The target, a DUF7673 domain-containing protein from Pseudomonadota: MLYTLGDLDALHRLLKIAQNRSGQSRRVANFLLAWWNASRDGGFDLTDLWNVDTEIAEDMVTVFRMVSTCRYYPDHFGLGEDFEGLVTQWRSARRKTRRA

The starting design, a 73-residue minibinder: SFNPSAEAVAELRESVAEIKRRFPGVPERYRKFMEQLIKIIEEAVASGNFDVAAMRQWAEDALSILDQLEAEQ

Here is the predicted structure of the unmutated complex.
């Protein structure tokens, strides 16, 4: 068995936090987007585990372990649009001036 | 095409049918996830052109989640 309901619940909690606008929301978004596409969206600084609430850090560890074993992207979990929403929220301020 | 065996196709169709029969019992918070798995597997079966190992794993994942949900009831 590659993942559990508990793993899915941890992932959903992190996603909800990342959709808020706090400093720790930004750190959770960085964590999730490093999984989604680090080359496009940037990586995650591991010391940011020190800069989120304990329960959030525990959920990050849970999801990290899940990713290490199941080898799926968020779209497997039905979250592709939600993760592109995070890209829009946290990475799009500079992209808006692209063109031409 | 990948040329999946007739046995592999039949096995996957049986798995999809079972998942769909059990889907009405899935709590709302997991329905989006289960719908994604069903959609991908159904599309693969309908096309007849799919990676057998990958589709078996997706079906196993869906069945495992169903088993876990029902064990909580």
């Amino acid at each position: 068995m590659l993942y559990t309901l508990g793993d899915l619940d941890a992932l959903h909690r992190l996603l909800k936090i990342a959709q808020n606008r706090s400093g720790q929301s930004r750190r959770v978004a960085n964590f999730l987007l490093a999984w989604w596409n680090a080359s496009r969206d940037g990586g995650f600084d591991l010391t940011d585990l020190w800069n989120v609430d304990t329960e959030i850090a525990e959920d990050m560890v849970t999801v990290f372990r899940m990713v290490s074993t199941c080898r799926y992207y968020p779209d497997h979990f039905g979250l592709g649009e939600d993760f592109e929403g995070l890209v829009t929220q946290w990475r799009s301020a500079r992209r808006k001036t692209r063109r031409a | 095409s990948f040329n999946p065996s007739a046995e592999a196709v039949a096995e996957l169709r049986e798995s999809v049918a079972e998942i769909k029969r059990r889907f009405p019992g899935v709590p709302e918070r997991y329905r989006k996830f289960m719908e994604q798995l069903i959609k991908i597997i159904e599309e693969a079966v309908a096309s007849g052109n799919f990676d057998v190992a990958a589709m078996r794993q997706w079906a196993e994942d869906a069945l495992s989640i169903l088993d876990q949900l029902e064990a909580e009831q």

The site combined the target's N-terminal loop (Met1 to Thr4) and the following helix (Leu5, Leu8, Asp9, His12) with a later stretch comprising Tyr72, Asp75 to Gly78, and Asp82. The binder met it with its second and third helices. From helix 2, Phe33 lay against target Tyr3, Leu8 and Phe77, and Lys32 formed a salt bridge with target Asp82, while helix 3 ran along the target's N-terminus. The structures and binding effects described here, however plausible, were all computed rather than measured.

The first step was Arg29Val, in helix 2, where the arginine only grazed target Asp9 and His12. The predicted binding outlook was negative. The variant could not be placed reliably on the target, and such marginal contacts did not explain the loss, though valine's poor fit in helices may have contributed. The starting design remained the current lead.

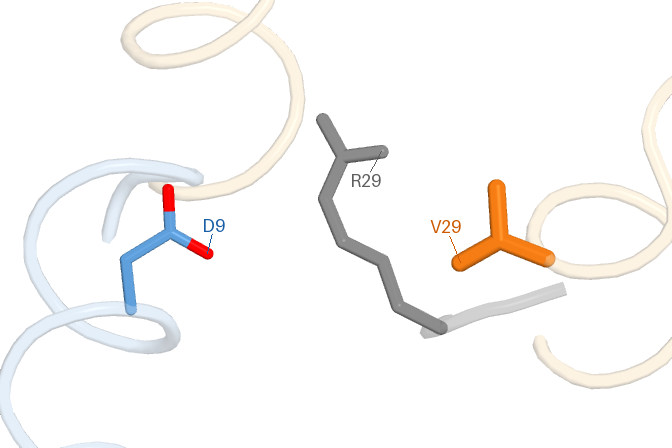
Arg29Val near target Asp9, with the variant laid onto the earlier design's pose, the old side chain in gray, the new one in orange and the target in blue. In every panel, a dashed line is a polar contact in that particular model; the text goes by what most predictions agree on, which may be fewer bonds.

Leu69Glu/Glu72Ser changed two helix 3 residues that both rested on target Leu5. In this variant, the binder's modelled hold on the target was weaker. No dependable pose emerged. A carboxylate would be a poor partner for leucine, but the effects of the two mutations could not be separated.

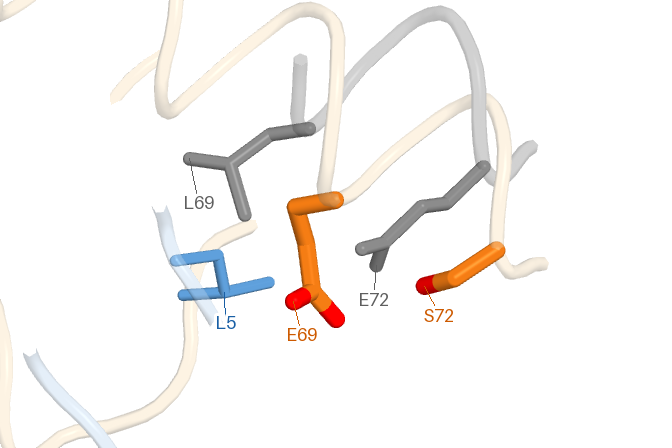
Leu69Glu/Glu72Ser beside target Leu5.

Arg29Trp/Ile65Leu replaced the peripheral arginine along with a helix 3 isoleucine that touched target Tyr3 and Leu5. When the pair was introduced into the current lead, predicted binding held steady, and it was not kept. Trp29 reached target His12, Leu15 and Leu79, and Leu65 met target Met1, Leu5 and Leu8. However, binder Leu37 left target His76, and the hydrogen bonds from binder Asp61 to target Tyr72 and from binder Gln68 to the target Leu5 backbone disappeared. Gains and losses may have cancelled.

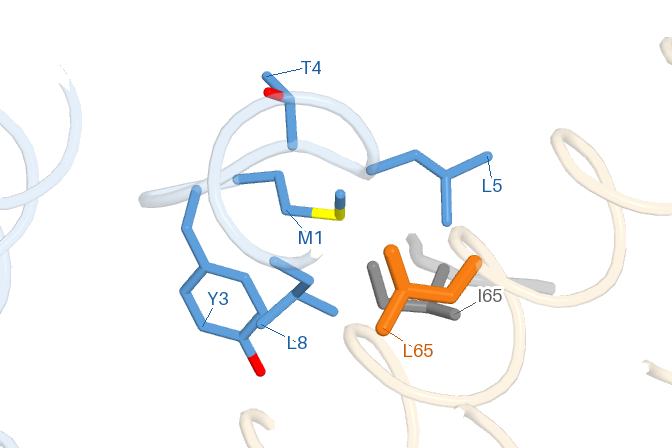
Ile65Leu among target Met1, Tyr3, Thr4, Leu5 and Leu8.

Tyr30Trp enlarged a helix 2 residue that leaned on target Leu5 and Leu8 and hydrogen-bonded to target Asp9. The computed outlook for binding was unfavorable. With no trustworthy pose, the reason was uncertain, but a bulkier indole probably could not reproduce both the ring packing and the hydroxyl's bond.

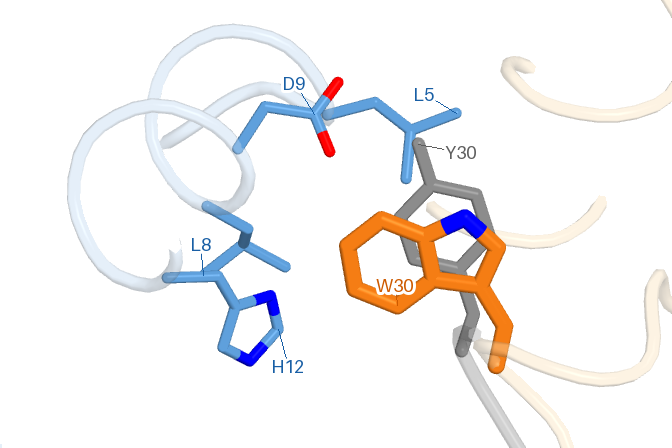
Tyr30Trp with target Leu5, Leu8, Asp9 and His12.

Asp61Leu, in helix 3, removed an aspartate that contacted target Tyr3 and Tyr72 and hydrogen-bonded to the latter. The variant's grip was predicted to be weaker, and its position on the target was unresolved. Perhaps this spot had no room for a bulkier side chain that offered no hydrogen bond in return.

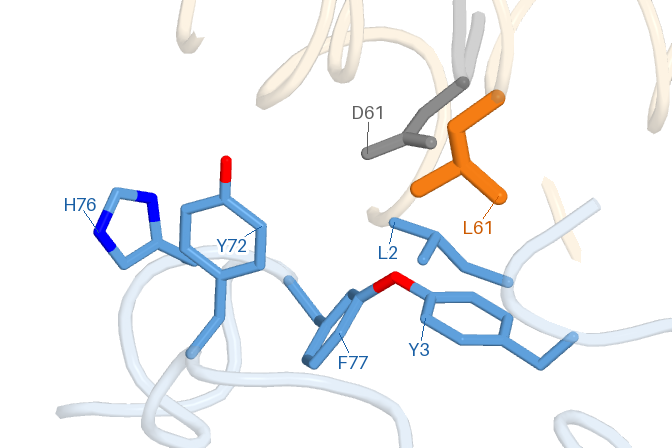
Asp61Leu among target Leu2, Tyr3, Tyr72, His76 and Phe77.

Leu69Ser put a small polar residue where the binder's leucine had met target Leu5. When it entered the current lead, modelled binding declined. There was no reliable complex to inspect, but serine would presumably leave the target's leucine less well covered.

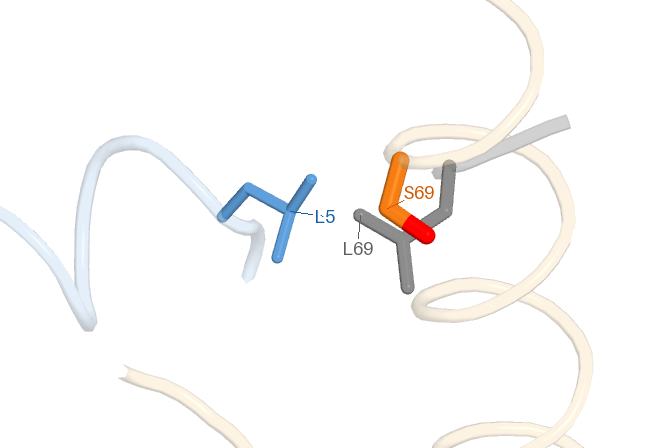
Leu69Ser next to target Leu5.

Ile65Val/Gln68Tyr shortened the isoleucine over target Tyr3 and Leu5 and replaced a helix 3 glutamine that touched target Met1, Thr4 and Leu5 and hydrogen-bonded to the Leu5 backbone. The expected effect on binding was negative, and no convincing pose was obtained. Lost packing, a lost hydrogen bond or the tyrosine's bulk could each have been responsible.

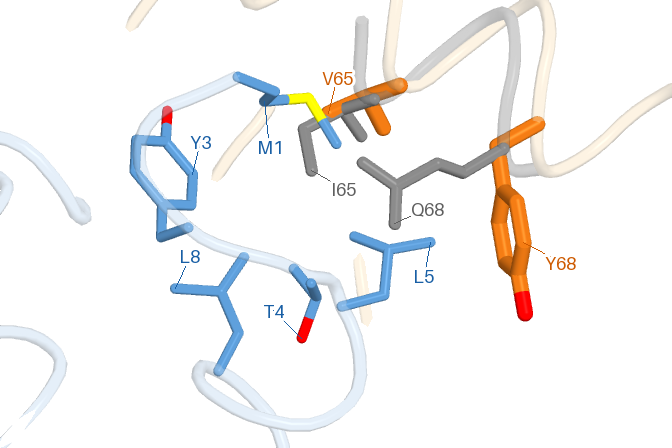
Ile65Val/Gln68Tyr with target Met1, Tyr3, Thr4, Leu5 and Leu8.

Leu69Ala trimmed the side chain facing target Leu5 to a methyl group. In this variant, the computed hold was weaker, and the binder's placement was uncertain. Since alanine is nonpolar and suits helices well, the result suggested that the position needed leucine's reach.

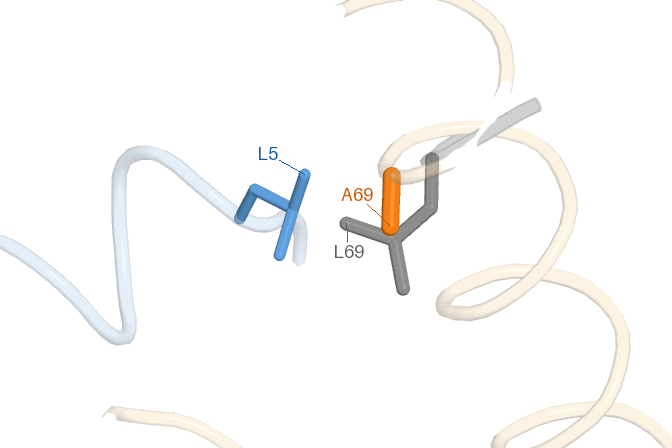
Leu69Ala opposite target Leu5.

Asp61Asn exchanged the aspartate beside target Tyr3 and Tyr72 for its neutral amide. With this mutation in the current lead, predicted binding stayed about the same, so the lead did not change. Asn61 lay against target Leu2 and Tyr3 and hydrogen-bonded to their backbone. Binder Trp58 picked up a hydrogen bond to target Tyr72, while binder Leu37 lost contact with target His76. The negative charge therefore seemed dispensable.

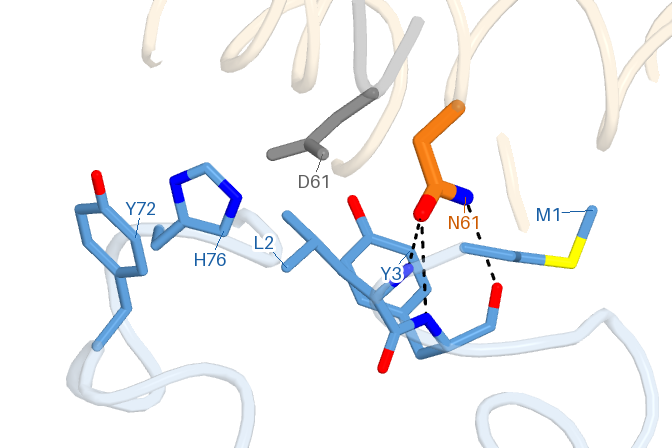
Asp61Asn among target Met1, Leu2, Tyr3, Tyr72 and His76.

Arg29Ala/Gln36Thr removed the arginine near target Asp9 and His12, together with a helix 2 glutamine that hydrogen-bonded to the backbone of target Asp75 and lay over Gly78. The predicted binding outlook was strongly negative. No credible pose was found. Threonine was probably too short to reach that backbone, although this step alone could not assign the loss to either mutation.

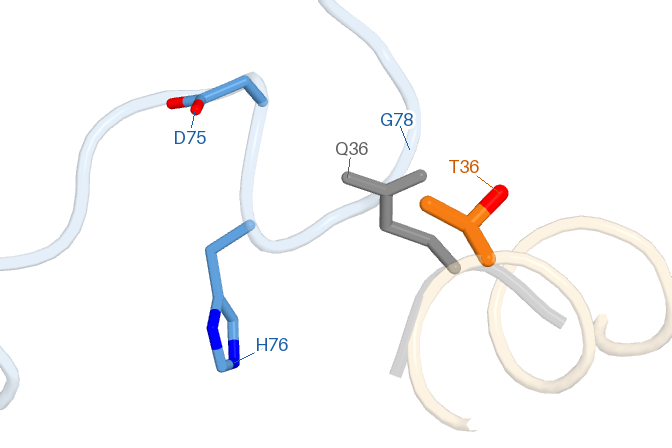
Gln36Thr near target Asp75, His76 and Gly78, with the variant laid onto the earlier design's pose.

Leu69Phe offered target Leu5 an aromatic ring in place of its leucine partner. The binder's hold was modelled as weaker, again without a settled pose. Taken with the serine and alanine variants, this implied that shape mattered here as well as hydrophobicity.

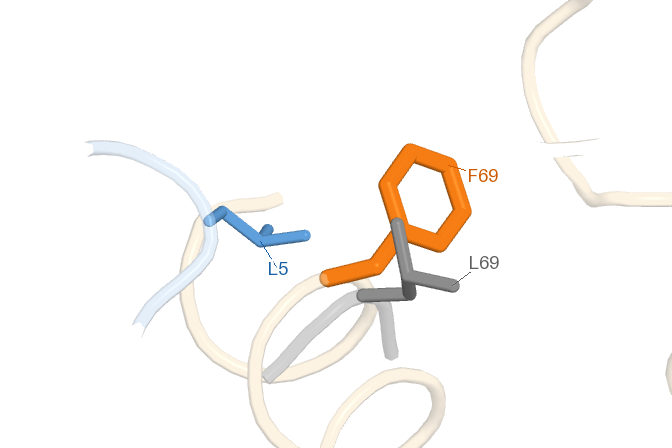
Leu69Phe alongside target Leu5.

Asp61Pro placed a proline in helix 3, where the aspartate had touched target Tyr3 and bonded to target Tyr72. When it was introduced, predicted binding improved greatly, and the variant became the current lead. Pro61 nestled against target Met1 and Tyr3, and binder Trp58 gained a backbone hydrogen bond to that tyrosine. Binder Tyr30 and Ile40 added packing on target Asp9 and His76, respectively, though binder Leu37 lost its contact with His76 and binder Gln68 its bond to the target Leu5 backbone. Proline lacks an amide hydrogen and so frees a carbonyl in the preceding helical turn. That, along with its compact ring, may have let the target's N-terminal loop settle in a way that leucine did not allow.

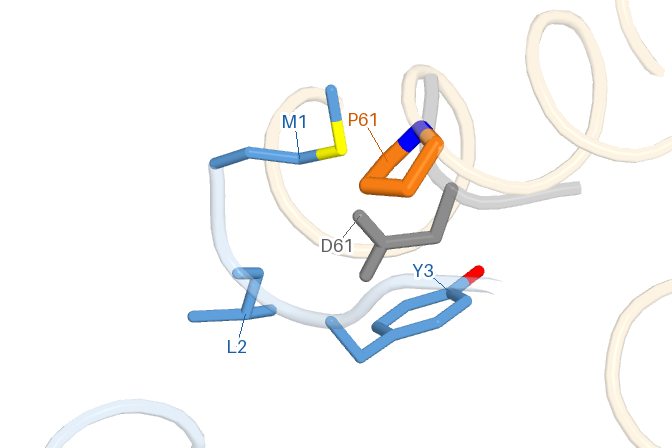
Asp61Pro with target Met1, Leu2 and Tyr3, the old binder laid onto the new pose.

Trp58Val/Glu72Gln altered two helix 3 positions. In the current lead, the tryptophan contacted target Leu2, Tyr3, Tyr72, His76 and Phe77 besides making its backbone bond, whereas the glutamate merely brushed target Leu5. The variant's predicted hold was stronger, and both mutations were carried forward. Val58 packed only against target His76, and Gln72 stayed marginal. Binder Leu37, Gln57 and Ser64 gained contacts with target His76, Leu2 and Met1, respectively, while binder Ile65 lost target Tyr3. Removing the large ring may have let its neighbors seat better, but neither mutation was tested alone.

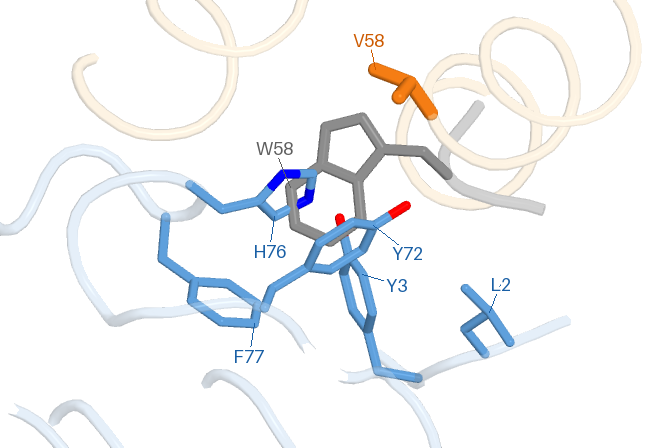
Trp58Val among target Leu2, Tyr3, Tyr72, His76 and Phe77.

Leu37Gln put an amide on helix 2 where the leucine had rested against target His76. When it was added to the current lead, computed binding improved, and the mutation was kept. Gln37 hydrogen-bonded to both the backbone and the side chain of that histidine. Binder Gln36 also gained packing on target Phe77, and binder Ile65 recovered target Tyr3. Glutamine likely satisfied polar groups that leucine could only cover.

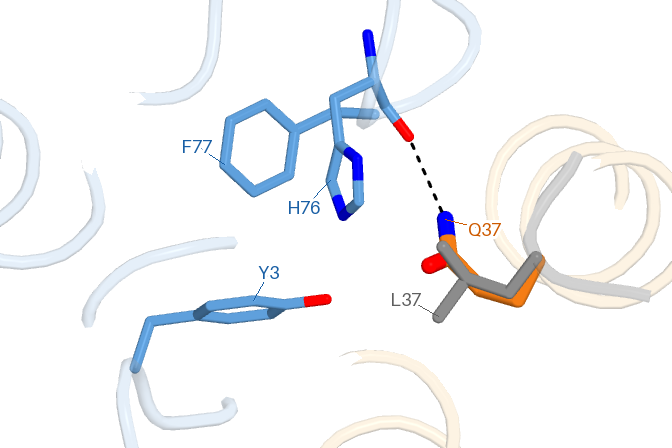
Leu37Gln with target Tyr3, His76 and Phe77.

Arg29Ala, now on its own, removed a side chain that only skimmed target His12. The modelled binding outlook was neutral, and the arginine stayed. Alanine was just as peripheral to that histidine. This pointed toward Gln36Thr as the cause of the earlier large loss, with the caveat that the surrounding design had since changed.

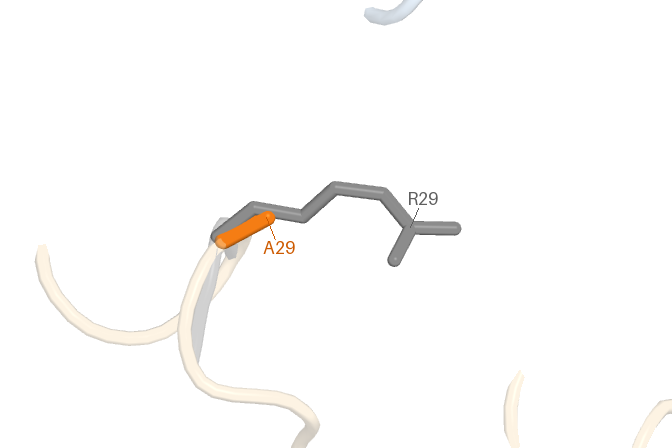
Arg29Ala, with no target residue close enough to be drawn.

Gln72Met made a helix 3 residue at the fringe of target Leu5 more hydrophobic. In this variant, the predicted hold was essentially unchanged, and the current lead stood. Methionine also made only glancing contact, so the position probably lay too far out for its chemistry to matter much.

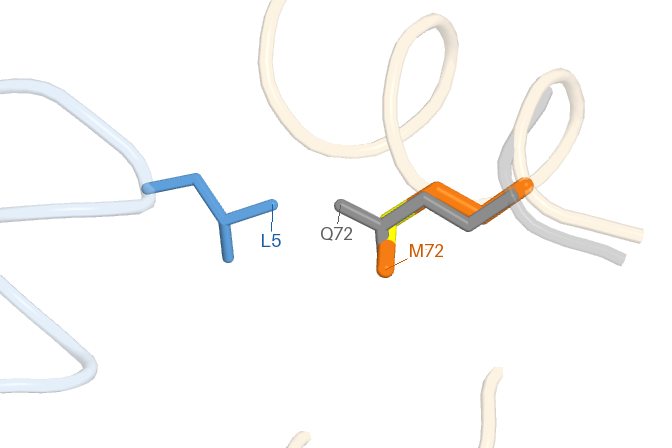
Gln72Met near target Leu5.

The best design overall carried Leu37Gln/Trp58Val/Asp61Pro/Glu72Gln, had a confidently modelled interface, and was predicted to bind far better than the start.

Its sequence: SFNPSAEAVAELRESVAEIKRRFPGVPERYRKFMEQQIKIIEEAVASGNFDVAAMRQVAEPALSILDQLEAQQ

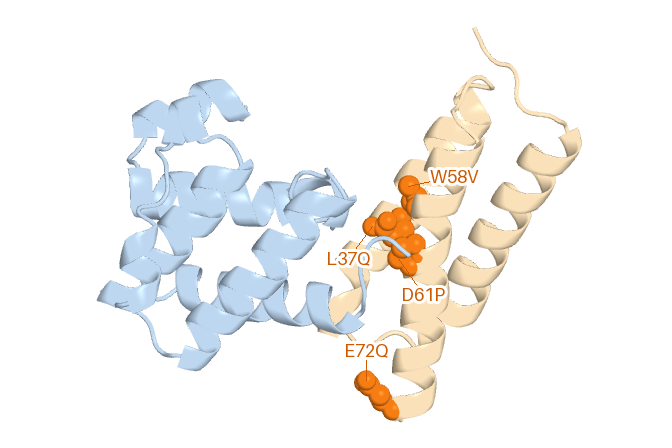
The whole final complex, with the target in pale blue, the binder in pale orange and the side chains that differ from the start as orange spheres.

For this target, the predictions favored close nonpolar packing around its N-terminus and hydrogen bonding around its Asp75 and His76. On binder helix 3, that meant proline at 61 against target Met1 and Tyr3, with aliphatic Ile65 and Leu69 joining Gln68 around target Leu5. A compact valine served at 58, though it was only tested together with Glu72Gln. On helix 2, the favored design used glutamines at 36 and 37 to bond to target Asp75 and His76, Ile40 to pack on that histidine, and Tyr30 to combine ring packing with a bond to target Asp9. The binder's aromatic Phe33 and the salt bridge from Lys32 to target Asp82 were retained but never varied.

Binder positions 29 and 72 were peripheral and tolerated some changes, although valine at 29 fared worse. The predictions argued against tryptophan at 30, leucine at 61, and small, polar or aromatic replacements at 69. Less directly, because they came in pairs, they also disfavored threonine at 36 and the combination of valine at 65 with tyrosine at 68.